# A nanobody against an archaeal metal-dependent regulator

The target is a metal-dependent transcriptional regulator from Archaea.

Target sequence: MTNPEKLHVEQKHKISTEMYLKIIFLLKEETGEDPKPVDVVKELGISKGSVSEMLKKLVDEGYIQYESYGKITLTDKGLEHAKNVVRKYLVIKHFLKDILKISPETVHDEACNLEHAFSDESIAKLNILLKLMEKGL

Starting nanobody (VHH) sequence: EVQLVESGGGLVQAGESLRLSCAASGSTLLIDSMGWYRQPPGKQREGVAAIDRYDDPDYAESVKGRFAISKANAKNTVYLQMNSLRPEDTAVYYCKVYRWLDSYWGQGTQVTVSS

Predicted structure:
């Protein structure tokens, strides 16, 4: 039986990990350049110390590494994780928007939050269900 | 920090069209979505339309087929084309921007549709 307080702490770290990896990925996609820690600080709007501490954890966990002039790159592990978060967003958004017909003020926020809550298995099964519904089966 | 400037509101007759714009400035690089809300007289604010970073639009049922949301490429400007306007579309229209962790509202622009 899982301790609720330990589960809460582990969930926060997972969400923070996914948020940082998504932001690092998106900054690269938007600018064509690998971001620096200052770019992450700017976009998150939190303290330099908090970003520095989290980036060190992401290096230690094998998700990112530092390159020349302090630029941050995603490792293969980090890149796959970031792309998976974006994929979950898209599948969940399709479900909320097109199946459940959720109002526009809610769809984007819920998809962003739920991308952290759905397992890979759940997303894969949801995506299969959505494809079957599109075919009318 | 994001600042939002709405424009394009005004007085029009029923059946006419109006185009709203909203320009975002400041920390705009990681905007996840932008959208429009409206507050009719004496009512609560309600969602109208939104568009995400993947250009996927979404609409309230009451405006589907009449309103179209779009954004300028490589820009943080969103437009709301409002066609076949009705008196019940009368409201203050607010732009809203969702960034990854926070959101920002514009000051609003008045749209009044007379019969």
């Amino acid at each position: 039986m899982t301790n609720p307080e330990k589960l809460h702490v582990e969930q926060k770290h997972k969400i923070s990990t996914e948020m940082y990896l998504k932001i690092i990925f998106l900054l690269k996609e938007e600018t064509g350049e690998d971001p620096k820690p200052v770019d992450v600080v700017k976009e998150l709007g939190i303290s330099k110390g908090s970003v520095s501490e989290m980036l060190k954890k992401l290096v230690d966990e094998g998700y990112i590494q530092y390159e020349s002039y302090g630029k941050i790159t995603l490792t293969d592990k980090g890149l796959e994780h970031a792309k998976n978060v974006v994929r979950k967003y898209l599948v969940i958004k399709h479900f909320l928007k097109d199946i459940l017909k959720i109002s526009p003020e809610t769809v984007h926020d819920e998809a962003c939050n739920l991308e952290h809550a759905f397992s890979d298995e759940s997303i894969a099964k949801l995506n299969i269900l959505l494809k079957l519904m599109e075919k009318g089966l | 920090e994001v600042q939002l400037v709405e424009s394009g509101g005004g007085l029009v007759q029923a059946g006419e069209s109006l185009r709203l714009s909203c320009a975002a400035s400041g920390s705009t690089l990681l905007i996840d979505s932008m959208g429009w809300y409206r507050q009719p007289p004496g009512k609560q604010r309600e969602g109208v339309a939104a568009i995400d970073r993947y250009d996927d639009p979404d609409y309230a049922e009451s405006v589907k087929g009449r309103f179209a949301i779009s954004k300028a490429n490589a820009k943080n400007t969103v437009y709301l084309q409002m066609n076949s306007l009705r008196p019940e579309d009368t409201a203050v229209y607010y732009c809203k921007v969702y960034r990854w962790l926070d959101s920002y509202w514009g000051q609003g622009t008045q749209v009044t549709v007379s019969s």

The site on the target is mostly helical. It combines nonpolar side chains, including Met19, Ile23, Leu26, Leu27 and Leu90, with the acidic Glu30, Glu43, Glu105 and Asp109 and the basic Lys93 and Lys97. Numbering is sequential along each chain and follows no antibody scheme.

All structures and binding effects here are computed, and none has been tested by experiment. Each design is compared with the parent sequence, the best up to that point.

## 1. Arg53Leu

Arg53, in the binder's CDR2 loop, forms a salt bridge with target Glu30. Its mutation to leucine is disfavored by the calculation. The variant cannot be placed reliably, but leucine has no charge, so loss of the ion pair is a likely cause.

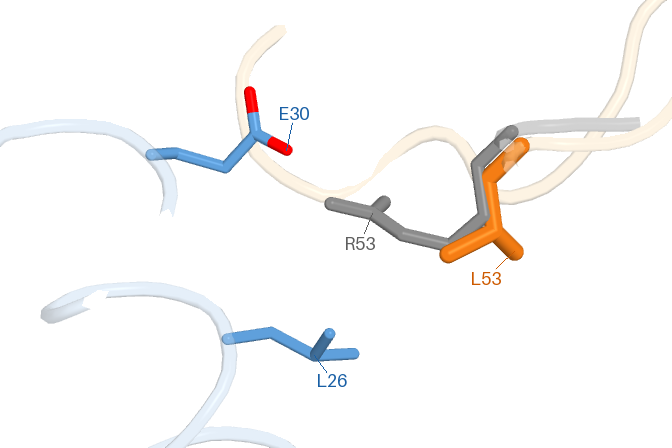
Arg53Leu is overlaid on the parent pose near target Leu26 and Glu30, with the old side chain gray, the new one orange and target residues blue. Here and below, any dashes link polar atoms that lie close in one sampled model; the text goes by what most predictions agree on, which may be fewer bonds.

## 2. Leu29Lys

In CDR1, Leu29 rests against target Leu27 and Thr31. With lysine here, the modelled interaction gets weaker. No dependable pose emerges; a charged side chain may be a poor substitute for this nonpolar contact.

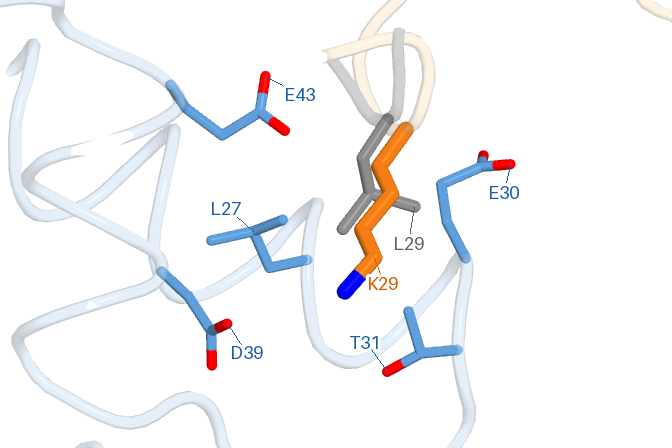
Leu29Lys is shown with target Leu27, Glu30, Thr31 and Glu43.

## 3. Asp32Asn

Asp32 of CDR1 only grazes target Cys112. The asparagine variant is a poorer predicted binder. Its placement is uncertain, and although the mutation removes a charge, the parent's slight contact does not explain the result.

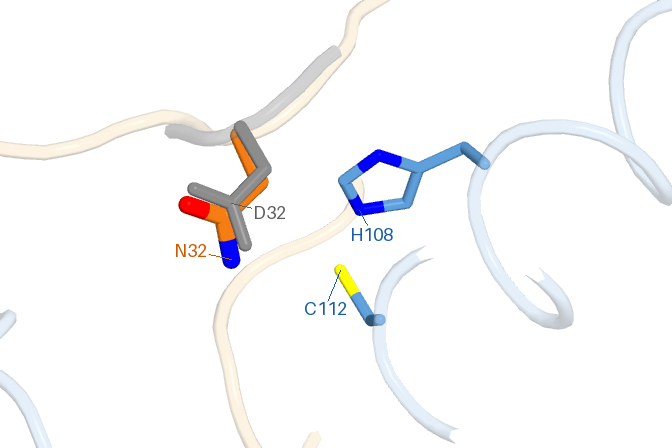
Asp32Asn appears beside target His108 and Cys112.

## 4. Tyr54Leu

Tyr54 of CDR2 lies against target Leu90. Leucine in its place is predicted to destabilize the complex. The new contacts are unresolved, but a shorter, branched side chain may cover this surface less well than a flat ring.

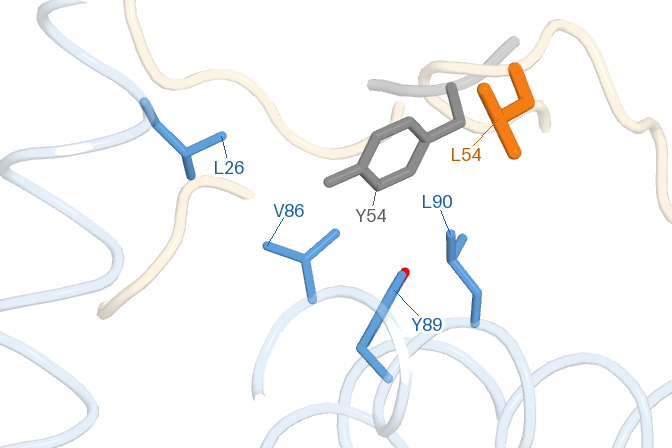
Tyr54Leu is drawn with target Leu26, Val86, Tyr89 and Leu90.

## 5. Asp58Asn/Arg99Trp

Asp58 of CDR2 touches target Lys97 and Pro104, while Arg99 of CDR3 engages target Glu43 through packing, a salt bridge and a hydrogen bond to its backbone. The calculation disfavors the double mutation and yields no trustworthy pose. Losing the arginine's ion pair is a plausible cost, though the two effects cannot be separated.

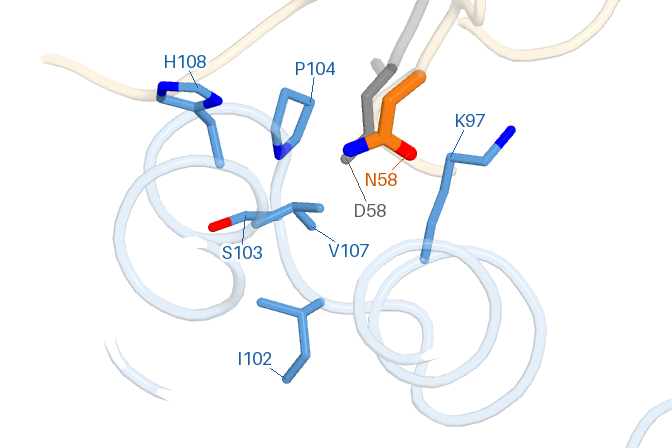
Asp58Asn is shown among target Lys97, Pro104, Val107 and His108.

## 6. Tyr54Trp

This mutation enlarges the ring that meets target Leu90. The modelled interaction weakens, and the geometry is uncertain. Since leucine also falls short, the position seems to suit tyrosine's particular shape or hydroxyl more than hydrophobic bulk in general.

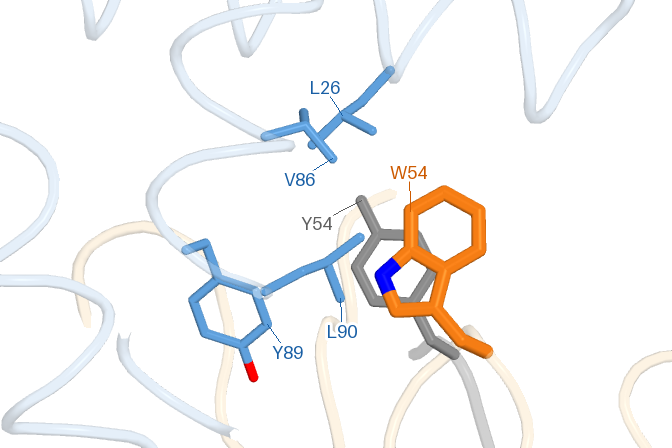
Tyr54Trp appears with target Leu26, Val86, Tyr89 and Leu90.

## 7. Trp100Gly

Trp100 of CDR3 spreads over target Met19, Lys22, Ile23, Glu115 and His116. Glycine here gives a poorer predicted binder, without a well-defined pose. Removing the side chain probably sacrifices packing and may loosen the loop.

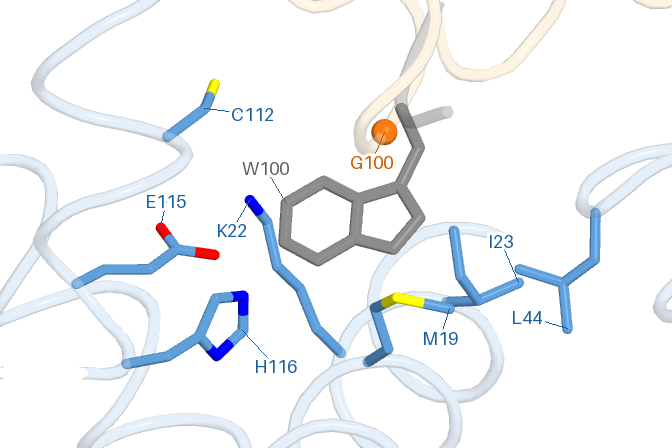
Trp100Gly is drawn with target Met19, Lys22, Ile23, Glu115 and His116.

## 8. Tyr98Arg

Tyr98 of CDR3 touches target Asp109 and hydrogen-bonds to it. With arginine, the modelled interaction gets much stronger, and this design becomes the parent sequence.

Arg98 keeps the packing and forms a salt bridge with Asp109, suggesting that a positive charge suits this acidic patch better than a neutral hydroxyl. Changes elsewhere may contribute. The backbone of binder Leu30 gains a hydrogen bond to target Glu30, binder Leu29 trades target Leu27 for Glu43, and binder Trp100 takes over from its neighbor Leu101 against target Leu44.

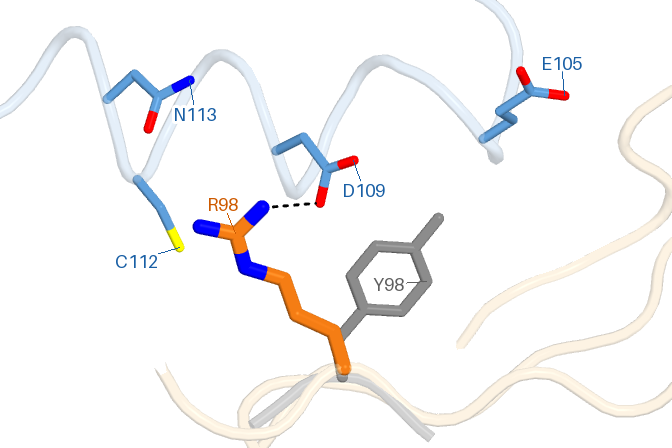
Tyr98Arg is shown with target Glu105, Asp109, Cys112 and Asn113.

## 9. Asp58Tyr/Trp100Arg

In the new parent, Asp58 contacts target Lys97 and Pro104, and Trp100 covers target Met19, Ile23 and Leu44. The pair of mutations is strongly favored by the calculation, and both are carried forward.

Tyr58 retains the aspartate's contacts and also reaches target Val107. Arg100 leaves Met19 and Ile23, stays against Leu44 and hydrogen-bonds to the target backbone at Glu43 and Leu44. The pose shifts: binder Asp32 gains a hydrogen bond to target His108, binder Arg98 gains one to the backbone of target Glu105, and binder Ser33 loses touch with His108. Broader packing and new polar contacts may both help, but neither mutation can be credited alone.

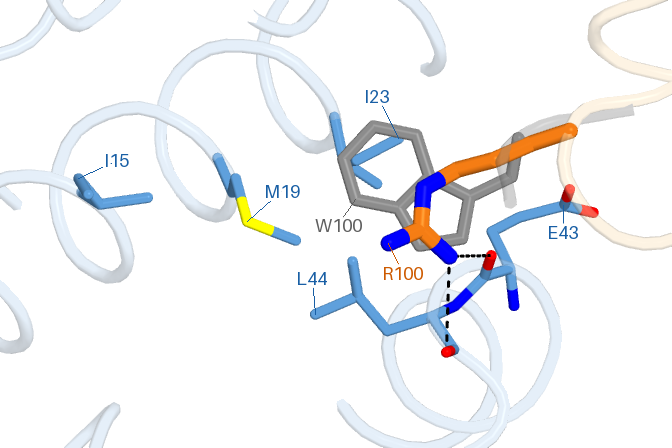
Trp100Arg appears with target Met19, Ile23, Glu43 and Leu44.

## 10. Asp32Phe

Binder Asp32 now sits against target His108 and hydrogen-bonds to it. Phenylalanine leaves predicted binding about the same, so the parent keeps aspartate. The ring still touches His108, and its packing may offset the lost bond. Asparagine was tried before the pose shifted, so the two substitutions are not directly comparable.

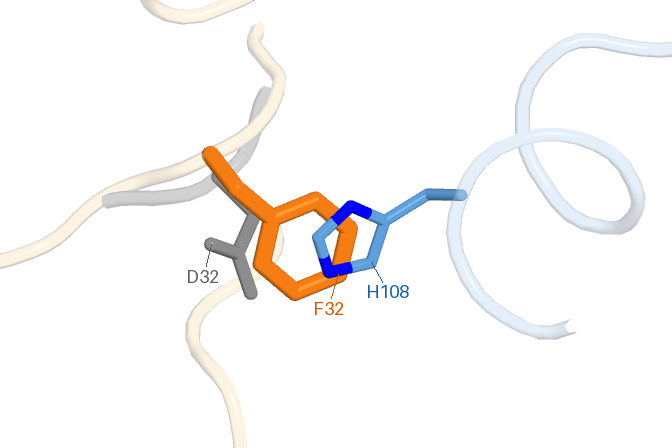
Asp32Phe is drawn beside target His108.

## 11. Asp52Ser

Asp52 of CDR2 makes a salt bridge with target Lys93. Serine is predicted to destabilize the complex greatly. No reliable pose is found, and a short, neutral side chain probably cannot replace the carboxylate as the lysine's partner.

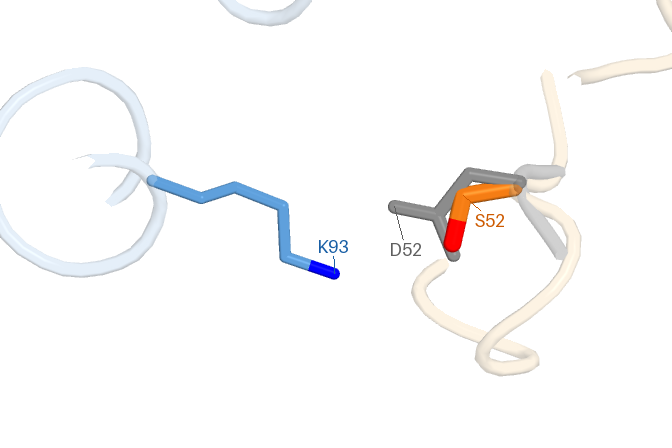
Asp52Ser is overlaid on the parent pose beside target Lys93.

## 12. Arg98Ser

Binder Arg98 pairs with target Asp109 and hydrogen-bonds to the backbone of Glu105. The serine variant is a poorer predicted binder. Ser98 makes no lasting contact with the target, supporting the inference that this position benefits from both reach and positive charge.

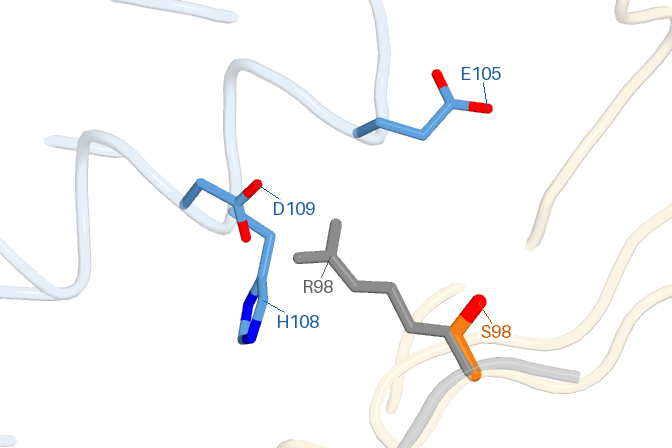
Arg98Ser is shown with target Glu105, His108 and Asp109.

## 13. Ser33Leu

Ser33 of CDR1 has no consistent target contact in the parent sequence. Leucine is predicted to stabilize the complex and is retained. It reaches target Pro104 and Glu105, and this added packing apparently outweighs the loss of the hydrogen bond from binder Arg98 to the Glu105 backbone.

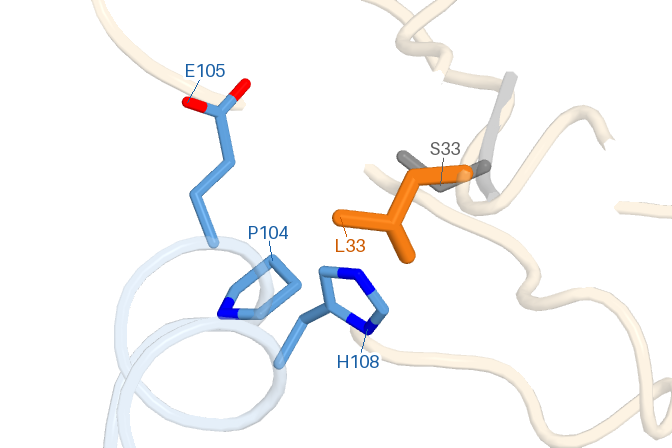
Ser33Leu appears with target Pro104, Glu105 and His108.

## 14. Asp52Tyr

Here an aromatic ring replaces the binder carboxylate that pairs with target Lys93. The modelled interaction gets far weaker, with no clear pose. Small serine and large tyrosine both fare badly, which points to the lost charge as the common cause.

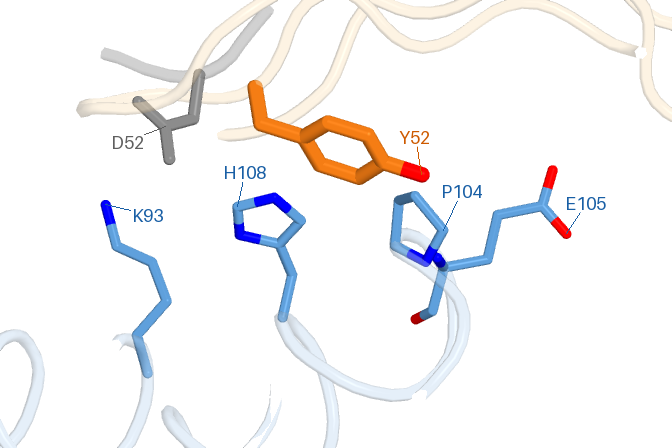
Asp52Tyr is drawn with target Lys93, Pro104, Glu105 and His108.

## 15. Leu29Tyr/Tyr58Ser

Binder Leu29 lies against target Glu30 and Thr31, and binder Tyr58 against target Lys97, Pro104 and Val107. The calculation strongly disfavors this combination and cannot place it with confidence. Crowding at position 29, lost packing at position 58, or both could be responsible.

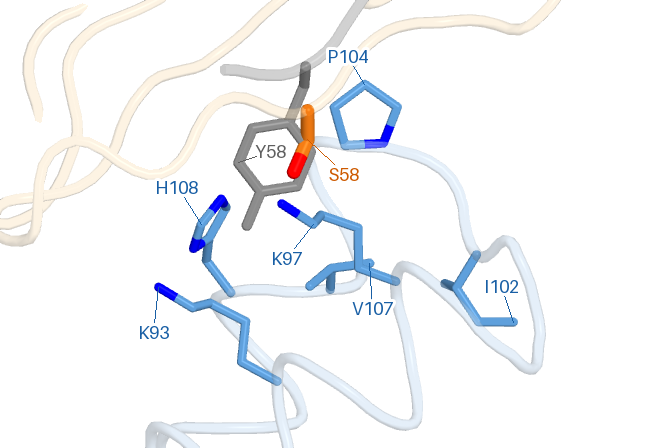
Tyr58Ser is shown among target Lys93, Lys97, Pro104 and Val107.

## What the target wants from a binder

The best predicted binder is design 13, Ser33Leu/Asp58Tyr/Tyr98Arg/Trp100Arg, which the calculation favors far above the start and models with a confident interface.

Final sequence: EVQLVESGGGLVQAGESLRLSCAASGSTLLIDLMGWYRQPPGKQREGVAAIDRYDDPYYAESVKGRFAISKANAKNTVYLQMNSLRPEDTAVYYCKVRRRLDSYWGQGTQVTVSS

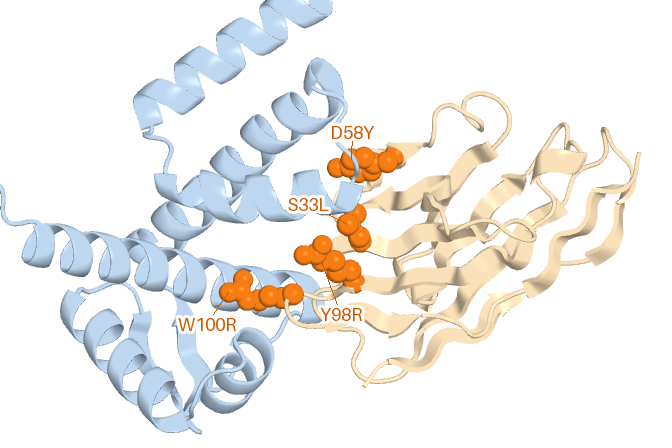
The final complex is shown with the target pale blue, the binder pale orange and the mutated side chains as orange spheres.

The predictions favor matching the target's charges patch by patch. Binder position 52 calls for an acid facing target Lys93, and position 98 for a long, basic side chain, which in the final model pairs with target Glu105 and Asp109. Arg53 is worth keeping opposite target Glu30, as is probably Arg99 opposite Glu43.

Around these ion pairs, the models favor fitted packing: Leu33 on target Pro104 and Glu105, Leu29 on target Glu30 and Thr31, and Tyr54 on target Tyr89 and Leu90. Binder Tyr58 and Arg100 are supported as a pair, although only Tyr58 shows clear contacts in the final model. Position 32 tolerates aspartate or phenylalanine against target His108.

The predictions argue against removing the salt bridges, putting lysine at position 29 or glycine at 100, and exchanging Tyr54 for leucine or tryptophan.